Designing a minibinder against a Micrococcales peptidase A2 domain protein

A tryptophan on a short helix, flanked by loops rich in serine and threonine, was the most distinctive residue of the site studied here. The target was a peptidase A2 domain-containing protein from Micrococcales, possibly a single domain of it, and the binder was a helical protein of 66 residues. All structures and binding outcomes here were computed, and none was measured in an experiment.

Target sequence: MSEDPEFQAEDLDAEEFATWFRGYAPVDWSDRRWSVAIFGGLANEEPTEKVGIVNLLLDNGADPSVVSEGDNINVLHVLFSGLADEHDFELEAPLLRRLLDGGADINLRSPRFGYPLEALSWMAATDDDLQPFYDVVFARPDIDMSAIINKHGSTLGELLTSTTRPDMTRRAEEYMERTEGRNE

Starting binder: PDEEILEFLLESRNSGDENPELVRRFLEENISDESEQSFIQTAFNALEKGIIDSEELFERLIRFFQ

In silico complex, binder last:
């Protein structure tokens, strides 16, 4: 069994993880093995365990602004991945809010995976499934809807309104309209 | 079904005679899951709007069904 915190956070249920983690706490969050543990928790395929483990890590000082080496992804890229049955979007929405409030960059570009909201747009989940995540994401004041997402010059706003999801389209359009008067 | 879909996608890409409309029809006939349909509809709409090209479409479809 691996002692790697990221693997343990992905593999264990929340009670097992808490017991295992207690043996190491307090941890040095500057140690990369610990700083990336939150990615493992977010990749846990059981929503209740995912939320429990990630909240435990955050309660103990994990930094949600952490960025992976290699792919330049953050916690939002990881949360906006996986199959629909690996999510409970209602249960996970408060965690999404906590990650954003804690400093996860909604505009961080990965060369391979794009912006976090590109990852959201590509999720295999219905418009109805995604409503709790829309409530959190589109409340953010700092989405860069003009970000260029491909070599053709398409913008993030164009992608979000091209998804055949009427509610994602409506929320993105309303967002751009209410931020249109800003000079930045 | 996923294995059959993946084989179809790989054959379509490898033949060099990519026809997105035939691929769309095949996927729509072979996928009933609403979440998977949402992904597929997003991909083909993005192609139609010029957000992605055919190469990126096939890359995303193959990755999804692996």
């Amino acid at each position: 069994m691996s002692e790697d915190p990221e693997f343990q956070a992905e593999d264990l249920d929340a009670e097992e993880f808490a017991t295992w983690f207690r043996g190491y706490a307090p941890v040095d969050w500057s140690d990369r093995r610990w700083s990336v543990a939150i990615f493992g928790g977010l990749a846990n395929e059981e929503p209740t365990e995912k939320v429990g483990i990630v909240n435990l890590l955050l309660d103990n000082g994990a930094d949600p602004s952490v960025v992976s080496e290699g792919d330049n992804i953050n916690v939002l890229h990881v949360l906006f991945s996986g199959l629909a049955d690996e999510h409970d979007f209602e249960l996970e929405a408060p965690l999404l809010r906590r990650l954003l409030d804690g400093g996860a960059d909604i505009n961080l570009r990965s060369p391979r995976f794009g912006y976090p909201l590109e990852a959201l747009s590509w999720m295999a989940a219905t418009d109805d499934d995604l409503q709790p995540f829309y409530d959190v994401v589109f409340a953010r004041p700092d989405i860069d809807m003009s970000a260029i997402i491909n070599k053709h010059g398409s913008t993030l706003g164009e992608l979000l309104t091209s998804t055949t999801r009427p509610d994602m389209t409506r929320r993105a359009e309303e967002y751009m309209e209410r931020t249109e008067g800003r000079n930045e | 079904p996923d294995e059959e879909i993946l084989e179809f996608l790989l054959e379509s890409r490898n033949s060099g005679d990519e026809n997105p409309e035939l691929v769309r029809r095949f996927l729509e006939e072979n996928i009933s899951d609403e979440s998977e349909q949402s992904f597929i509809q997003t991909a083909f709409n993005a192609l139609e709007k010029g957000i992605i090209d055919s190469e990126e479409l096939f890359e995303r479809l193959i990755r999804f069904f692996q």

In the starting model, the binder's third helix, its fourth helix and the loop between them faced the target around that tryptophan, Trp122. Each round made substitutions in the best binder so far, the current lead, and was compared with it.

Round 1. Phe39→Trp enlarged a ring on the binder's third helix that lay against the target's Trp122 and Ala124. The predicted effect was strongly negative. The variant could not be placed reliably on the target, perhaps because the bulkier indole did not fit where the phenyl ring had sat.

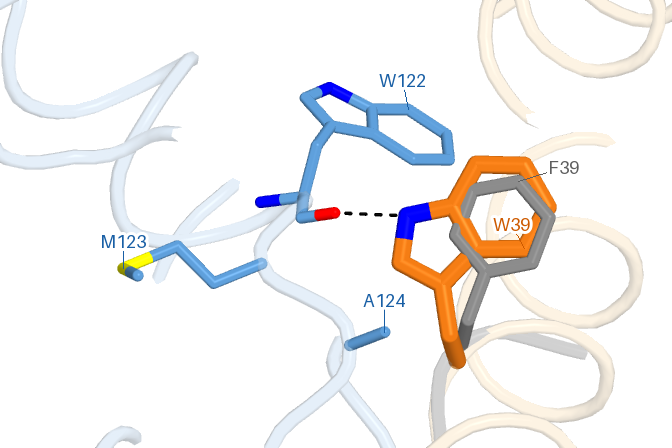
Phe39→Trp beside target Trp122, Met123 and Ala124, with the old side chain in gray, the new one in orange and target residues in blue. Each close-up shows one of several predicted models, with close polar atoms joined by dashes; a bond that most other predictions lack is treated as absent in the text.

Round 2. In Thr42→Ala + Asp53→Glu + Arg60→Met, the old threonine and the arginine, on the fourth helix, both rested on the target's Trp122, while the loop aspartate grazed its Lys151 and His152. This combination ranked far lower than the starting design. No dependable binding mode emerged, and the loss could not be assigned to any one substitution.

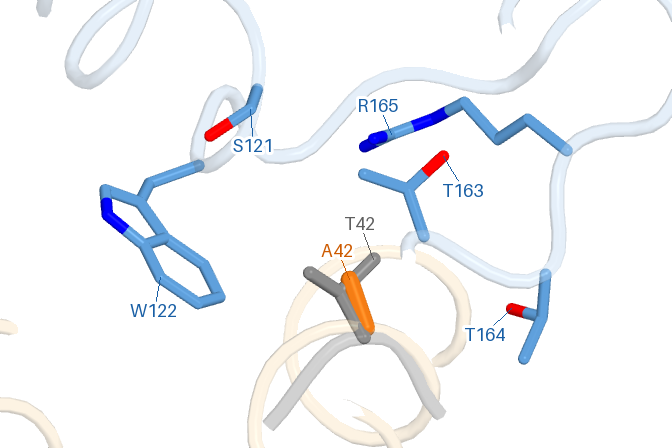
Thr42→Ala with target Ser121, Trp122, Thr163, Thr164 and Arg165.

Round 3. Ile52→Thr altered a binder loop residue that leaned on the target's Trp122. It came out behind in the prediction. Threonine left the tryptophan and only brushed the target's Asn150, which suggested that the indole needed a larger, nonpolar neighbor here.

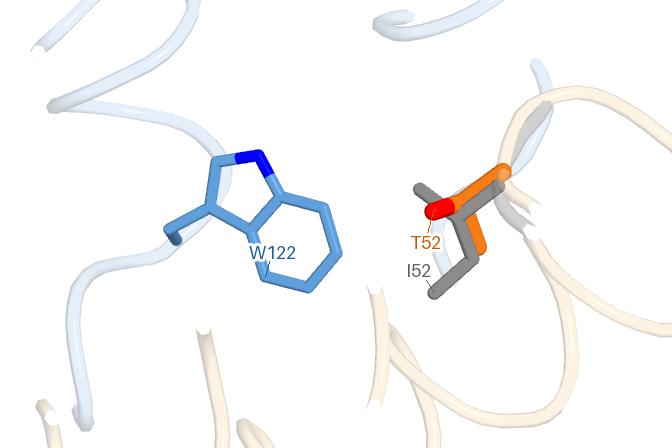
Ile52→Thr next to target Trp122.

Round 4. Ala43→Met + Ala46→His + Arg60→Gly changed the binder around the target's Trp122. Ala43 and Arg60 lay against that ring, and Ala46 made slight contact with it and with the target's Ser162. The set was predicted to be damaging, and its placement on the target was uncertain. Crowding by methionine or histidine was plausible, as was helix loosening by glycine, but these were not separated.

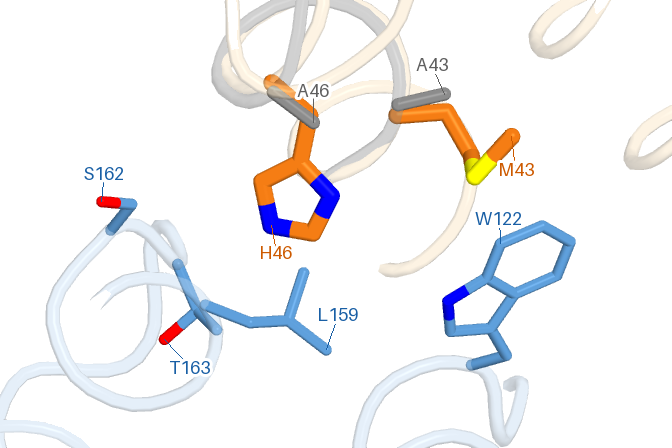
Ala46→His and Ala43→Met near target Trp122, Leu159, Ser162 and Thr163.

Round 5. Ser35→Gly removed a side chain early in the third helix that had skimmed the target's Ala84, Ala124, Ala125, Thr126 and Asp129. The variant ranked higher and became the current lead. Gly35 formed a backbone-to-backbone hydrogen bond with the target's Ala125, while binder Ser38 lost its bond to that residue's backbone. Having no side chain probably let the main chain approach the target loop more closely.

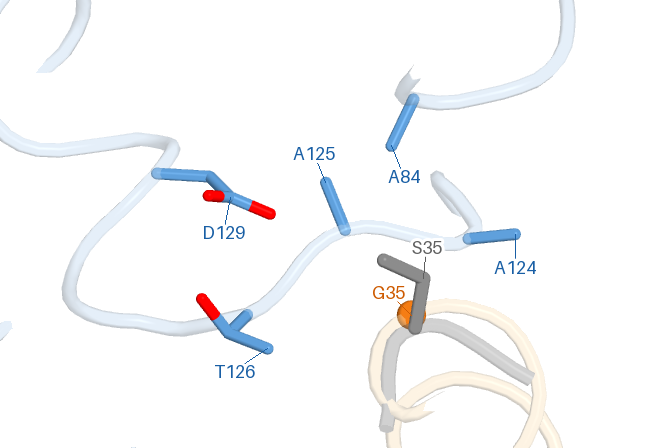
Ser35→Gly with target Ala84, Ala124, Ala125, Thr126 and Asp129.

Round 6. Thr42→Asn replaced a third-helix residue that, in the current lead, contacted the target's Trp122 and Thr163 and hydrogen-bonded to the Thr163 backbone. The substitution was predicted to be advantageous and was carried forward. Asparagine stayed against Thr163, bonded to the target backbone at Ser121 and Thr164, and reached Thr164 through its own main chain too. Elsewhere, binder Ser38 regained bonds to the target's Ala125 and Arg165, and binder Ile51 gained a backbone bond to its Ser154, although the contact of Ala43 with Trp122 and the salt bridge from Asp53 to target Lys151 were lost. An amide, which both donates and accepts hydrogen bonds, seemed well matched to this exposed backbone.

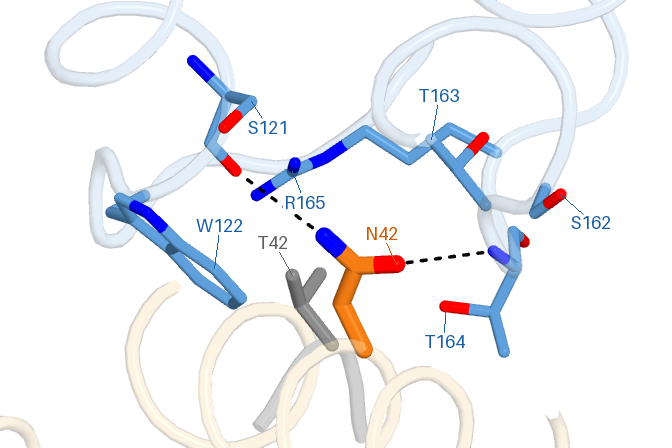
Thr42→Asn among target Ser121, Trp122 and Ser162 to Arg165.

Round 7. The next variant was Glu34→Trp + Ile51→Arg + Asp53→Glu. Glu34 had rested on the target's Thr126, and Asp53 had hydrogen-bonded to its His152. Ile51 had lain against target Glu158, Leu159 and Ser162, with backbone bonds to Asn150 and Ser154. The prediction put this variant far behind, with no trustworthy complex. Arginine may have suited the partly nonpolar surroundings of position 51 poorly, though either other change could have been responsible.

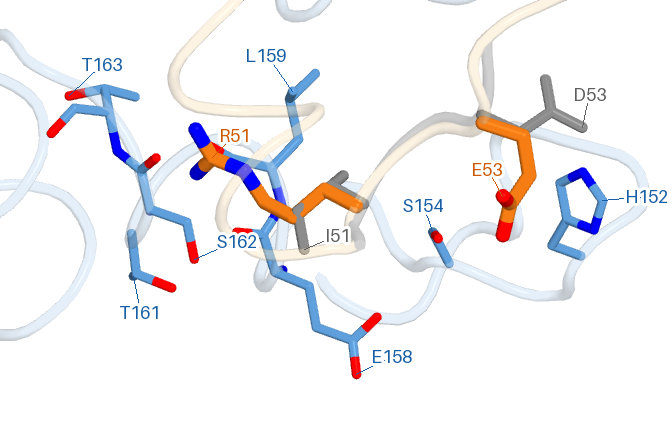
Ile51→Arg and Asp53→Glu, laid onto the earlier design's pose, near target His152, Ser154, Glu158, Leu159 and Ser162.

Round 8. Lys49→Thr shortened a residue at the end of the third helix that just reached the target's Ser162. The ranking was essentially unchanged, and the current lead stood. Threonine made no lasting target contact, so the lysine had apparently contributed little at this stage.

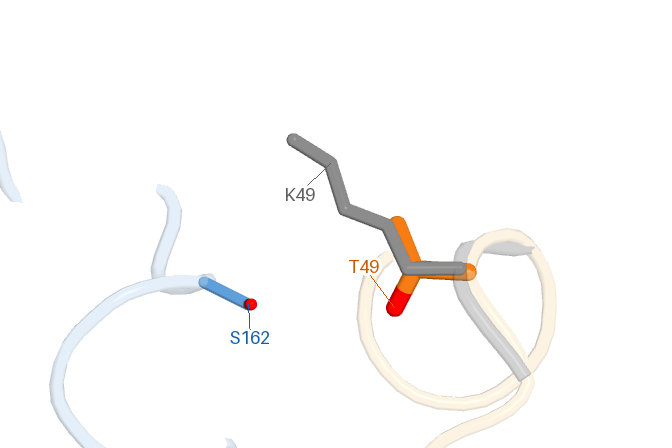
Lys49→Thr near target Ser162.

Round 9. Gln41→Asn + Asn42→Leu + Ala43→Met rewrote consecutive positions in the third helix. Gln41 and Ala43 had only grazed the target's Thr164 and Trp122, respectively, whereas Asn42 had bonded to the backbone of its Ser121 and Thr164. Together they were predicted to be severely damaging. The model found no convincing arrangement. Leucine could not supply the amide's hydrogen bonds and methionine may have crowded the tryptophan, but neither was tested alone.

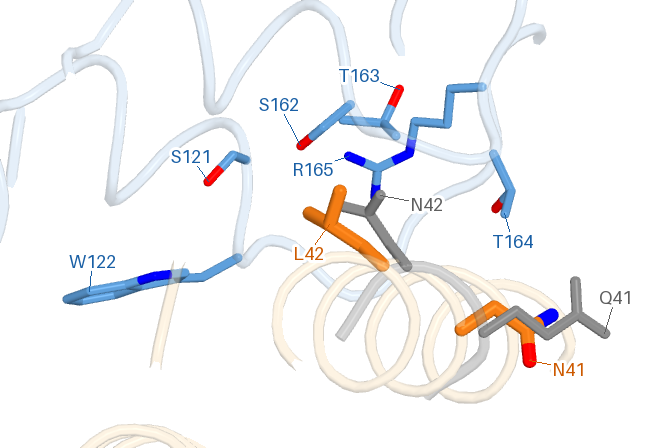
Asn42→Leu and Gln41→Asn with target Ser121, Trp122 and Ser162 to Arg165.

Round 10. Before Phe39→Tyr + Glu56→Asn + Arg60→Ser, the phenylalanine lay against the target's Trp122 and Ala124. On the fourth helix, Glu56 hydrogen-bonded to target Asn150, and Arg60 covered Trp122 while forming a salt bridge with target Glu118. The variant ranked much lower. Tyrosine kept the ring contacts, but Asn56 and Ser60 had no persistent partners, and binder Ile51 and Asp53 lost some contacts too. A weaker hold by the fourth helix was a likely cause, although a cost from the tyrosine hydroxyl could not be excluded.

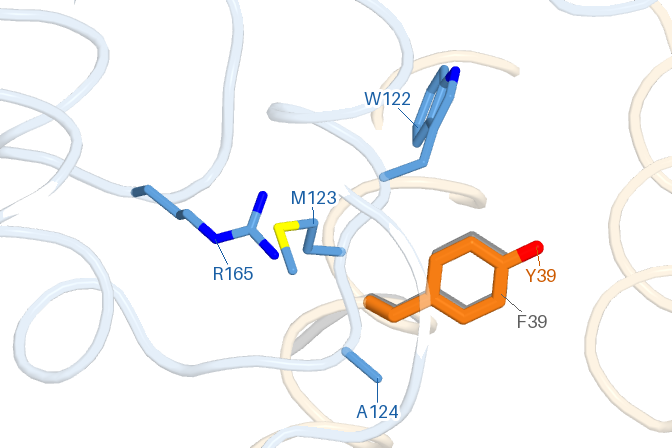
Phe39→Tyr beside target Trp122, Met123, Ala124 and Arg165.

Round 11. Phe64→Arg put a charge late in the fourth helix, where the old ring had met the target's Ala124. It was predicted to be tolerated, without gain, and was not kept. Arginine only skimmed the target's Leu83 and Ala124, suggesting an edge position whose packing mattered little.

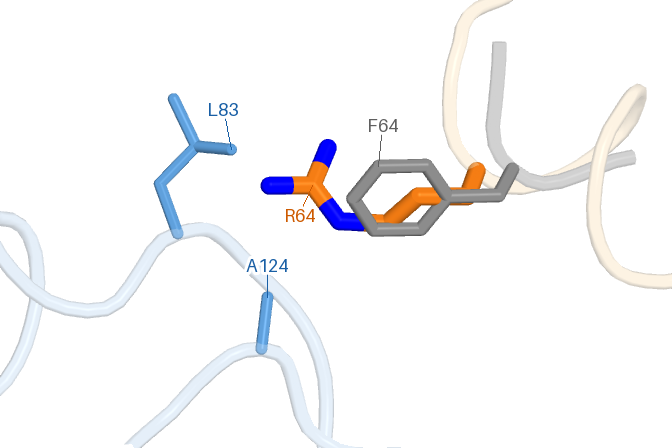
Phe64→Arg near target Leu83 and Ala124.

Round 12. Glu55→Arg reversed the charge of a fourth-helix residue that formed a salt bridge with the target's Lys151. The predicted effect was neutral, and glutamate stayed. Arginine now sat close to the like-charged lysine, so the contacts did not explain the result, although water may have screened both pairings.

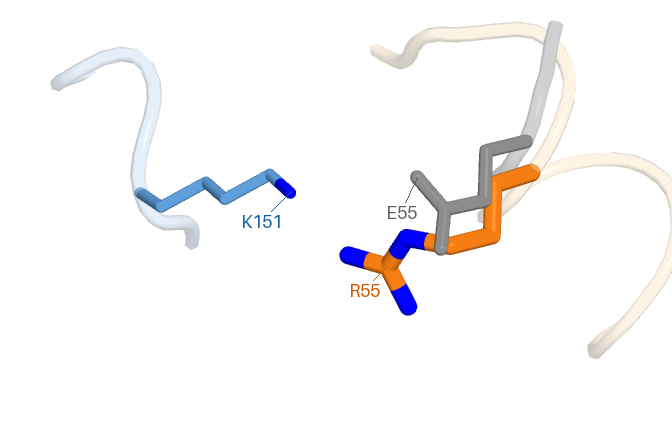
Glu55→Arg opposite target Lys151.

Round 13. Ala46→Tyr + Arg60→His + Phe64→Leu involved both binding helices. Ala46 had scarcely reached the target's Trp122, Arg60 had lain on that ring and paired with target Glu118, and Phe64 had contacted target Ala124. This set came out ahead in the prediction and became the current lead. Tyr46 nestled among the target's Trp122, Leu159, Ser162 and Thr163 and hydrogen-bonded to the Leu159 backbone. His60 stayed on Trp122 without the salt bridge, and Leu64 only brushed Ala124. Binder Ala43 returned to Trp122, Lys49 bonded to the target's Ser162 backbone, and Asp53 paired with Lys151 again, while the bonds from binder Gly35, Asn42 and Ile51 to target Ala125, Ser121 and Ser154, respectively, disappeared. Filling the space beside the tryptophan was a plausible benefit, but this round could not apportion credit.

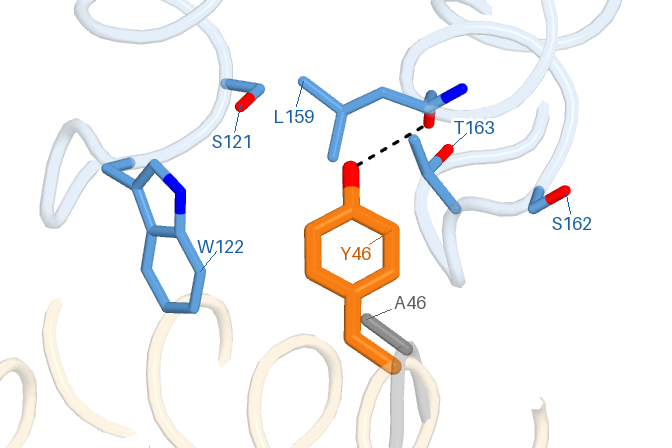
Ala46→Tyr among target Ser121, Trp122, Leu159, Ser162 and Thr163.

Round 14. Tyr46→Asp exchanged the ring lodged among the target's Trp122, Leu159, Ser162 and Thr163 for a short acid. It ranked lower than the current lead. Aspartate made only faint contact with Trp122 and Leu159, although binder Ile51 settled onto Leu159. A small charged group probably filled this largely nonpolar hollow poorly.

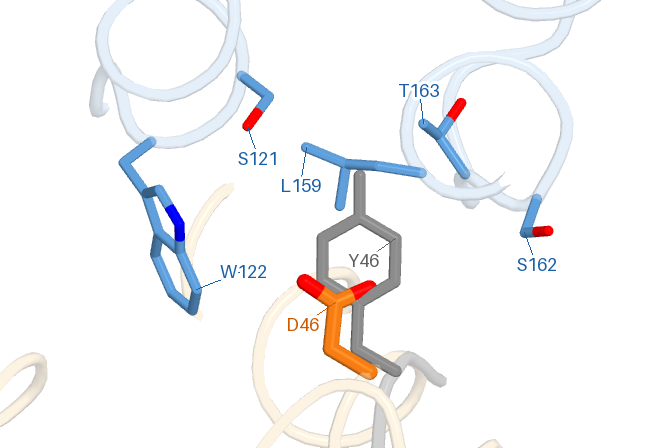
Tyr46→Asp with target Ser121, Trp122, Leu159, Ser162 and Thr163.

Round 15. Tyr46→Leu replaced the same ring, including its hydrogen bond to the target's Leu159 backbone, with an aliphatic side chain. The variant came out level in the prediction, and tyrosine was retained. Leucine still pressed against target Trp122, Leu159 and Ser162. Binder Ile51 gained contacts with target Ser154 and Leu159, and Asp53 replaced Glu56 in hydrogen-bonding to target His152. Nonpolar bulk therefore seemed to matter more than aromaticity or the tyrosine's hydrogen bond.

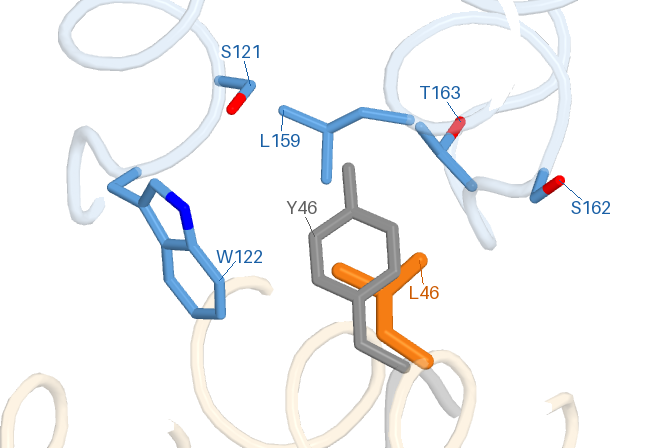
Tyr46→Leu with target Ser121, Trp122, Leu159, Ser162 and Thr163.

Round 16. His60→Lys changed the fourth-helix residue resting on the target's Trp122. The prediction showed no real difference, so histidine remained. Lysine lay against the same indole, suggesting that either a ring or a long basic side chain could cover it.

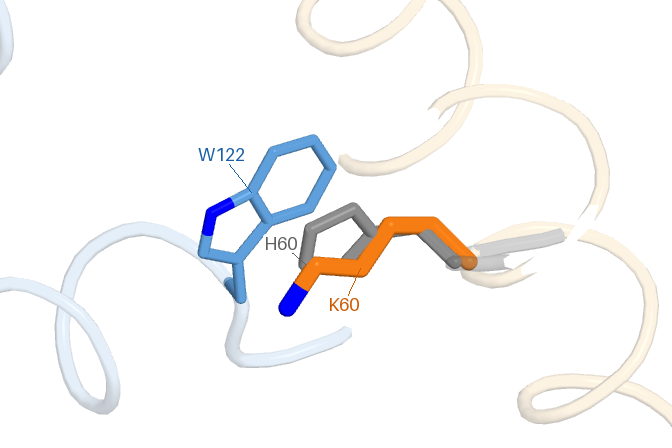
His60→Lys against target Trp122.

The best design overall came from round 13 and carried Ser35→Gly + Thr42→Asn + Ala46→Tyr + Arg60→His + Phe64→Leu. It ranked far higher than the start, and its predicted interface was confident.

Final binder: PDEEILEFLLESRNSGDENPELVRRFLEENISDEGEQSFIQNAFNYLEKGIIDSEELFEHLIRLFQ

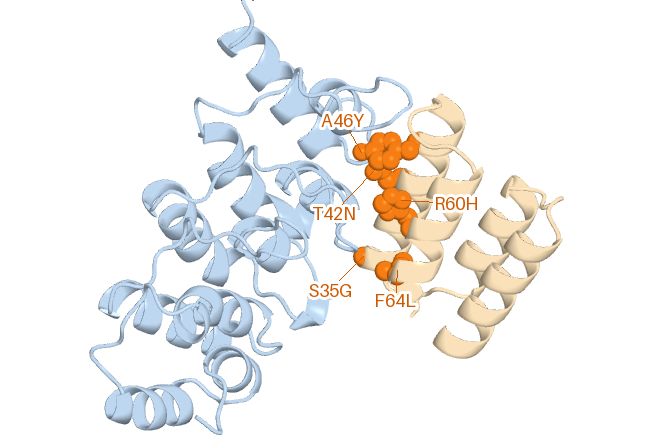
The whole final complex, with the target in pale blue, the binder in pale orange and side chains that differ from the start as orange spheres.

The predictions favored a binder that surrounded the target's Trp122, using phenylalanine at 39, isoleucine at 52, a bulky, largely nonpolar residue such as tyrosine or leucine at 46, and histidine or lysine at 60. Alanine at 43 completed this group, though larger residues there were tried only in combinations. Polar groups held the neighboring target loops: binder Ser38 met Ala125 and Arg165, Asn42 met Thr164, Asn45 met Ser162, the Ile51 backbone met Asn150, and Asp53 and Glu56 faced the Lys151–His152 segment. Glycine was favored over serine at 35, although its backbone bond was absent from the final model, and positions 49, 55 and 64 appeared permissive. The clearest things to avoid, by prediction, were tryptophan at 39, threonine at 52 and aspartate at 46, with more tentative warnings against leucine at 42, arginine at 51 and shortening both 56 and 60.